The target is a helix-turn-helix domain-containing protein from Nocardia, possibly a single domain of it.

Target sequence: MFPINTATAEVVRDAIARTELTAASVAKGAHITPSAWQRRMRGQTAFTMNELSRIAAVIGVRIGRLIDLITEKLR

Starting design, a 74-residue minibinder: MSRRLYFVRLTKKDGKYTAKIFDKDGNDVTSDLTVEVVKDDEDNSVTVYANGAAVRAYDDGNVKTYVVLILVDD

The site combines helices and loops. Target F2, I4, M49, I67, I70 and L74 provide nonpolar surface, the loop from Q44 to T48 offers backbone for hydrogen bonding, and R39, R40 and R75 carry positive charge. The binder starts by engaging it mainly through strands 5 and 6. All structures and effects on binding are computational judgments from a structure prediction model, not measurements.

## Trial 1: R56T

Binder R56, on strand 5, lies against target F2 and hydrogen-bonds through its backbone to N5 and A46. With threonine, the design scores below the starting one, which remains the current lead. No reliable complex is predicted, possibly because the shorter side chain cannot cover F2.

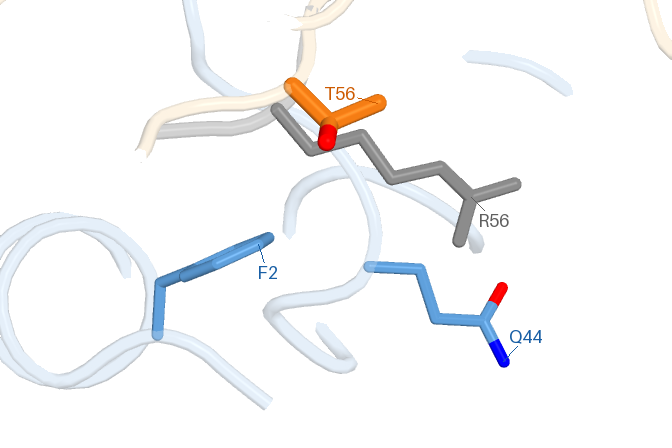
R56T near target F2 and Q44, with the old side chain gray, the new one orange and target residues blue. These views use one predicted model apiece and draw its polar contacts as dashes; the text counts only contacts that most of the models share.

## Trial 2: A54D/L71Y

Binder A54, on strand 5, touches target F2, while L71, on strand 6, meets target L74. Predicted affinity decreases, and the binder's placement becomes uncertain. Either a charge beside phenylalanine or a bulkier ring beside leucine could be responsible.

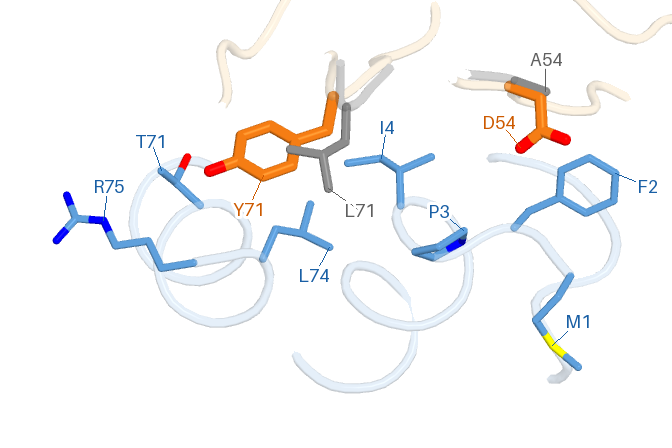
A54D/L71Y with target residues including F2, I4 and L74.

## Trial 3: Y58D

On strand 5, binder Y58 rests on target R39 and T45. Aspartate scores far above the current lead and is carried forward. It keeps contact with T45 and forms salt bridges with target R39 and R40, so complementary charge probably explains the gain.

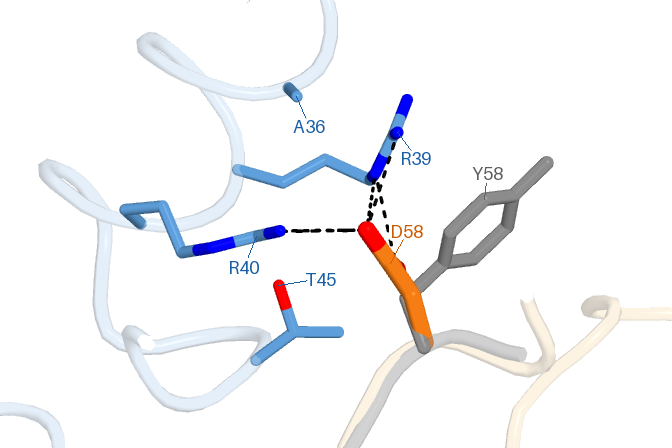
Y58D with target A36, R39, R40 and T45.

## Trial 4: N62S/I70A

Binder loop residue N62 has no steady partner, and binder I70, on strand 6, only grazes target I4. The pair scores below the current lead. Neither replacement makes firm contact, and strand 6 loses its backbone bond to target M49 and its packing on A46 and I4. Alanine's weaker preference for strands may contribute.

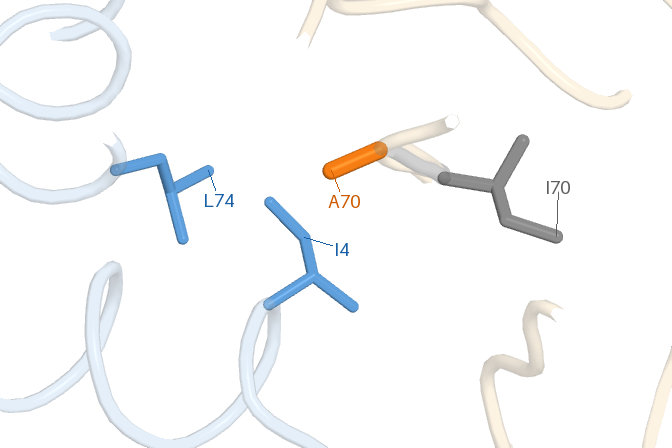
I70A with target I4 and L74.

## Trial 5: R56T

This mutation returns with D58 present, again replacing the binder arginine that contacts target F2, N5 and A46. Predicted affinity decreases sharply. Of those contacts, threonine keeps only the backbone bond to A46, and strand 6 also loosens. Arginine's long side chain may steady the interface by lying across F2.

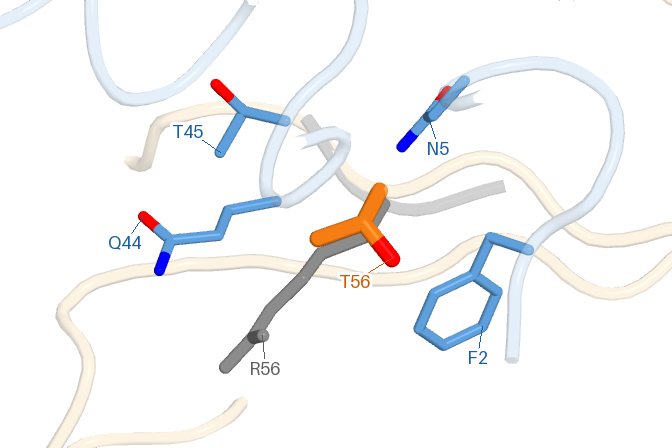
R56T with target F2, N5, Q44 and T45.

## Trial 6: D58I/L69S

Binder D58 pairs with target R39 and R40, while L69, on strand 6, sits against target I4 and M49. The variant scores far below the current lead and has no dependable binding geometry. Removing either the charge or the hydrophobic side chain could account for this.

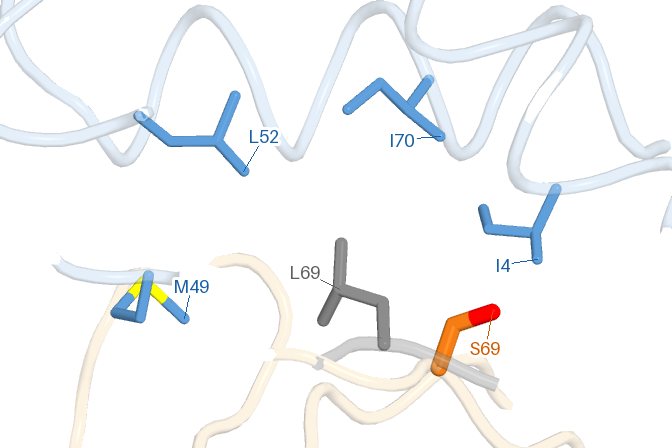
L69S with target I4, M49, L52 and I70.

## Trial 7: A54G/V55T

These strand 5 neighbours touch target F2 and I4, respectively. A large decrease in predicted affinity follows. Both replacements only brush the target, the binder shifts, and strand 6 loses contacts with target A46, T48 and M49. Threonine's hydroxyl may suit I4 poorly, though glycine's flexibility could also matter.

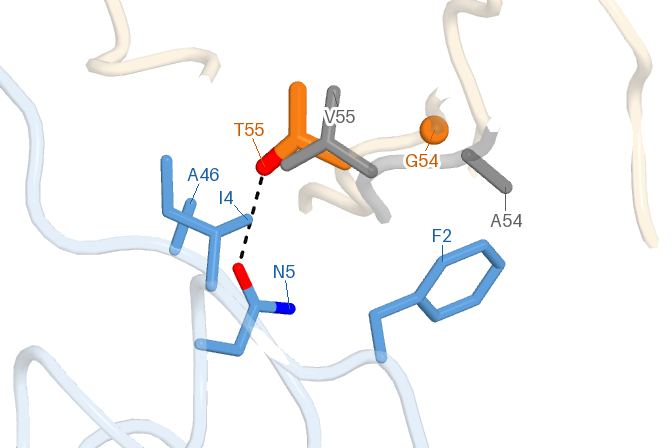
A54G/V55T with target F2, I4, N5 and A46.

## Trial 8: F7W/A57T

Binder F7, on strand 1, leans on target M49, and A57, on strand 5, skims target T45 and A46. Together the mutations score below the current lead. Both positions keep their partners, but the binder moves: its R56 gains a hydrogen bond to the target Q44 backbone while strand 6 loses contacts. The added bulk may force this movement.

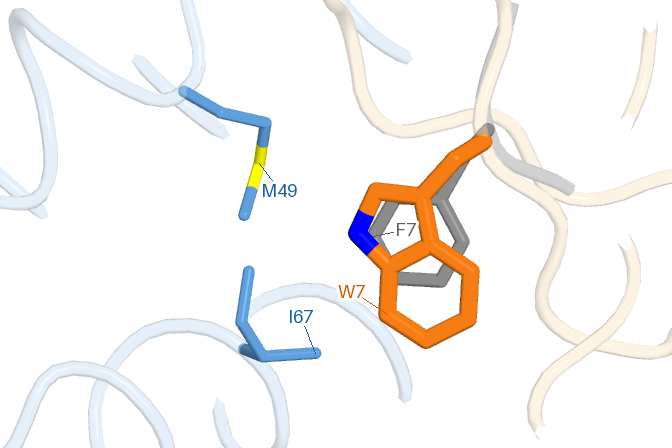
F7W with target M49 and I67.

## Trial 9: L5I/V68L

Binder L5, on strand 1, lightly touches target I4, I67 and T71, while V68, on strand 6, contacts target A46 and T48. Predicted affinity increases greatly, making this the current lead. I5 now meets target I67, L68 meets target I70, and binder M1 and R3 gain contacts with target R75 and T71, respectively. Some earlier contacts disappear, including the backbone bond from binder V67 to target M49. Strand 6 appears to reseat against the hydrophobic helix surface, although neither mutation can be credited alone.

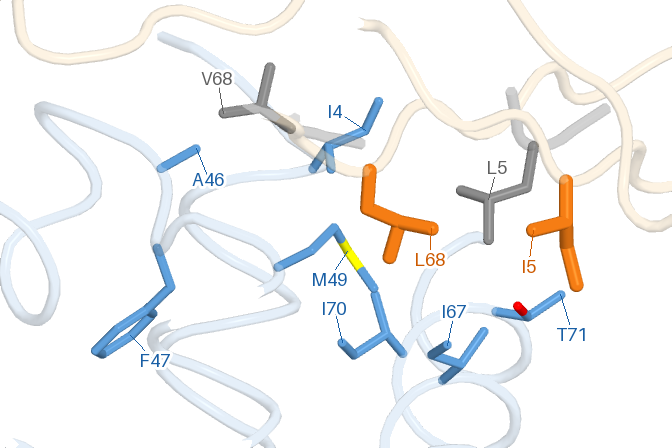
L5I/V68L with target residues including A46, I67, I70 and T71.

## Trial 10: A54G/V55T

Binder A54 still contacts target F2, but V55 now only skims target F2, N5 and A46. The repeated pair scores far below the current lead, with no trustworthy placement. Valine's faint contacts do not explain so large a loss.

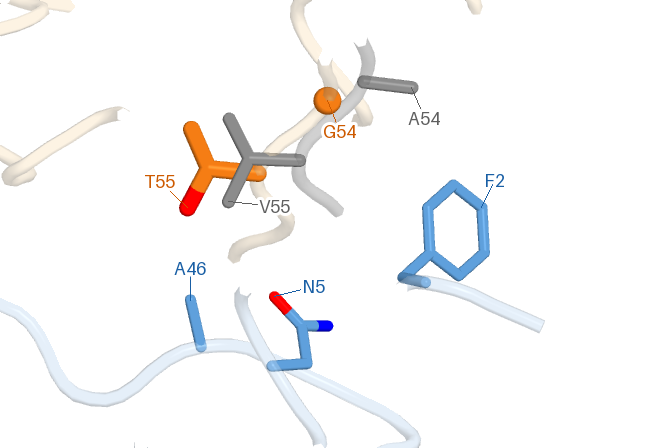
A54G/V55T laid onto the earlier pose, with target F2, N5 and A46.

## Trial 11: I5T/F7V

On strand 1, binder I5 and F7 cover target I67 and M49. Predicted affinity decreases steeply, and no clear binding mode emerges. A more polar residue and a smaller one probably leave this hydrophobic patch poorly covered.

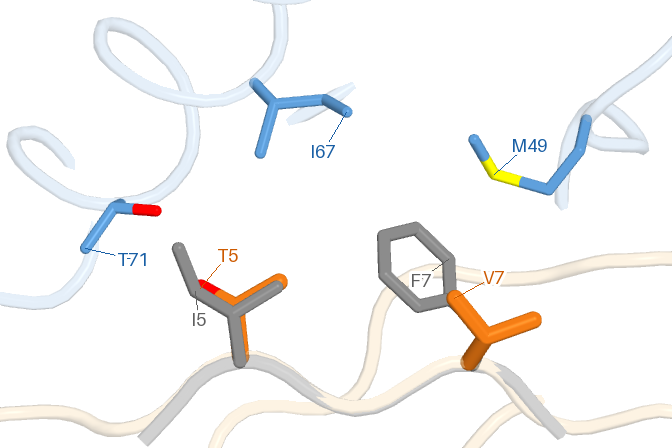
I5T/F7V laid onto the earlier pose, with target M49, I67 and T71.

## Trial 12: M1S/A54G

The binder's terminal M1 touches target R75, and A54 touches target F2. This variant scores above the current lead and replaces it. S1 has no steady contact and G54 only faint ones, but binder Y49 now reaches F2 and V55 regains target I4. Removing the methyl group may let these neighbours settle closer, though M1S could contribute. Glycine's acceptance here points toward V55T as the liability in trials 7 and 10.

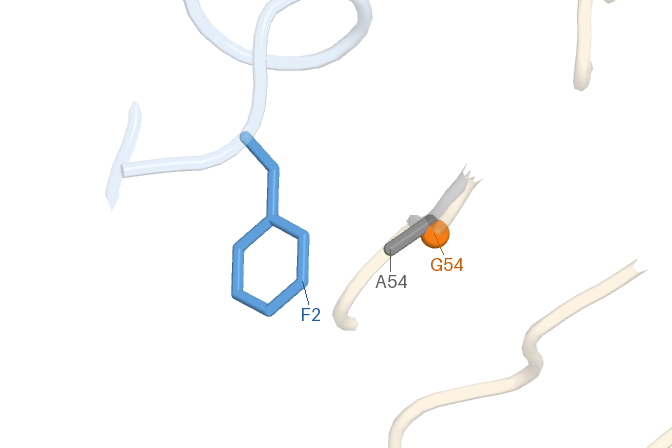
A54G with target F2.

## Trial 13: G54W/A57L

Binder G54 grazes target F2 and I4, as A57 does target T45 and A46. Enlarging both puts the design far below the current lead. The complex cannot be modelled with confidence, perhaps because strand 5 lacks room for these side chains.

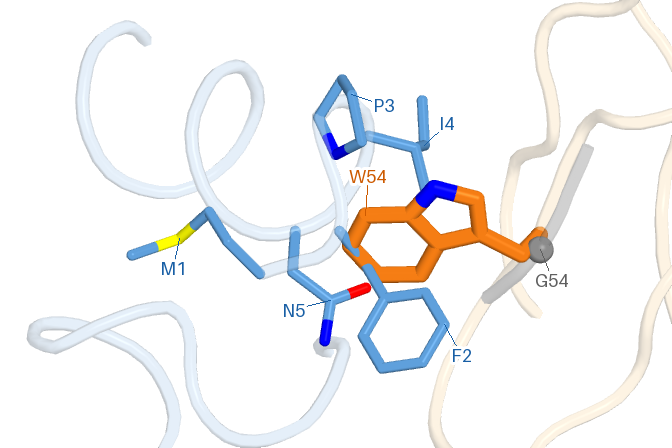
G54W laid onto the earlier pose, with target residues M1 through N5.

## Trial 14: G54V/V67M

Binder G54 lies near target F2 and I4, while V67, on strand 6, brushes target A46 through M49. Predicted affinity decreases. V54 contacts F2 and M67 reaches target I4, I67 and I70, but binder R3 and I5 lose their packing on target T71 and I67. Binder T65 now bonds to the target M49 backbone, suggesting that strand 6 slides at strand 1's expense.

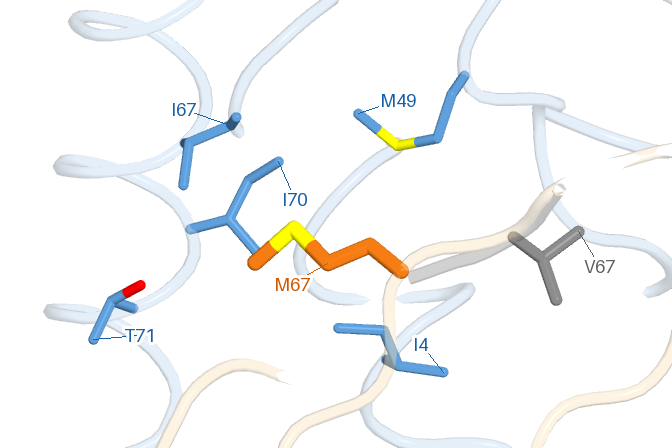
V67M, with the old binder laid onto the new pose, near target I4, M49, I67, I70 and T71.

## Trial 15: D58W/V72N

Binder D58 forms salt bridges with target R39 and R40 and a hydrogen bond with T45, while V72, on strand 6, just reaches target L74. The variant scores below the current lead. Tryptophan rests on R39 and T45 without those polar bonds, and N72 has no stable partner. Lost charge pairing is the likelier cause.

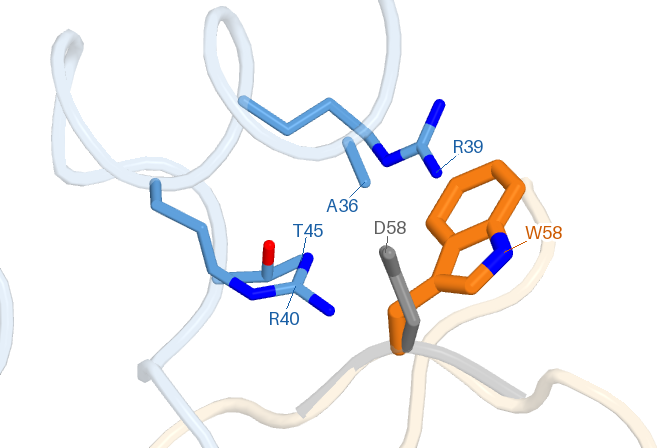
D58W with target A36, R39, R40 and T45.

## Trial 16: S1T

Binder S1 makes no lasting target contact. Predicted affinity is essentially unchanged, and the current lead keeps serine. Threonine is equally unengaged, which probably explains the indifference.

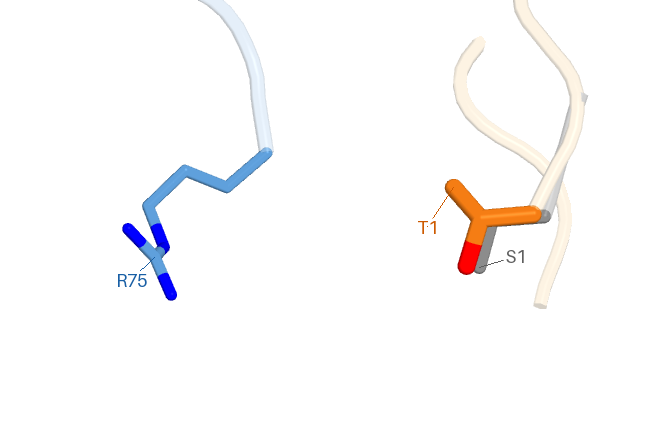
S1T with target R75.

## Trial 17: I70R

Binder I70, on strand 6, now nestles among target I4, I70, T71 and L74. Arginine scores far below the current lead and yields no convincing complex. A long, charged side chain is probably hard to accommodate in this largely nonpolar patch.

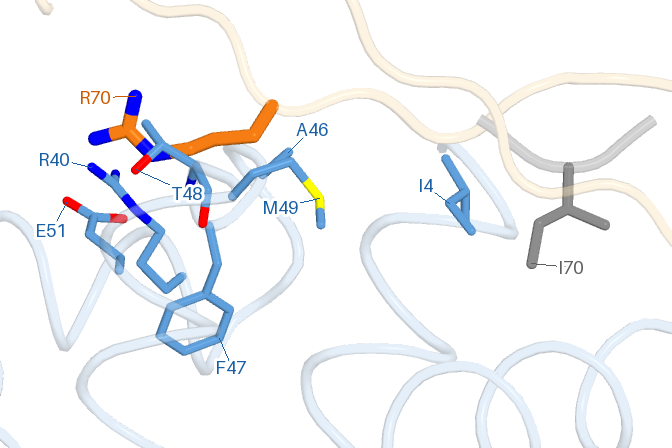
I70R laid onto the earlier pose, with target residues including I4, F47 and M49.

## What the target favors

The best design comes from trial 12, carries M1S/L5I/A54G/Y58D/V68L, and scores far above the start with a confidently predicted interface.

Final sequence: SSRRIYFVRLTKKDGKYTAKIFDKDGNDVTSDLTVEVVKDDEDNSVTVYANGAGVRADDDGNVKTYVLLILVDD

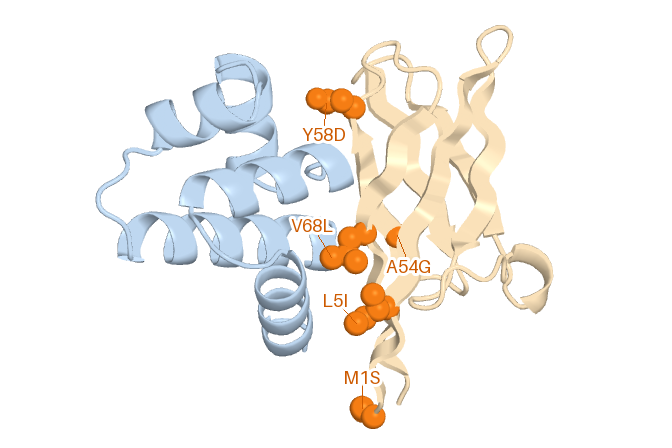
The final complex, with the target pale blue, the binder pale orange and side chains that differ from the start as orange spheres.

The predictions favor aspartate at binder position 58, facing target R39 and R40; this is the only gain isolated to a single mutation. They also favor a hydrophobic face, with binder I5 and F7 against target I67 and M49, and binder L68 and I70 against target I4 and the surface from I67 to L74. Backbone hydrogen bonds from binder R56 to target A46 and from binder Y66 to target M49 appear to align the strands.

Around target F2 and I4, the preferred binder arrangement keeps the long R56, the nonpolar V55 and a small residue at 54, with T47 and Y49 also contacting F2. The predictions disfavor threonine at binder position 56 and arginine at 70. On the less certain evidence of paired mutations, they also discourage removing the charge at 58, placing polar residues at 5 or 55, resizing F7, and adding bulk at 54 or 57.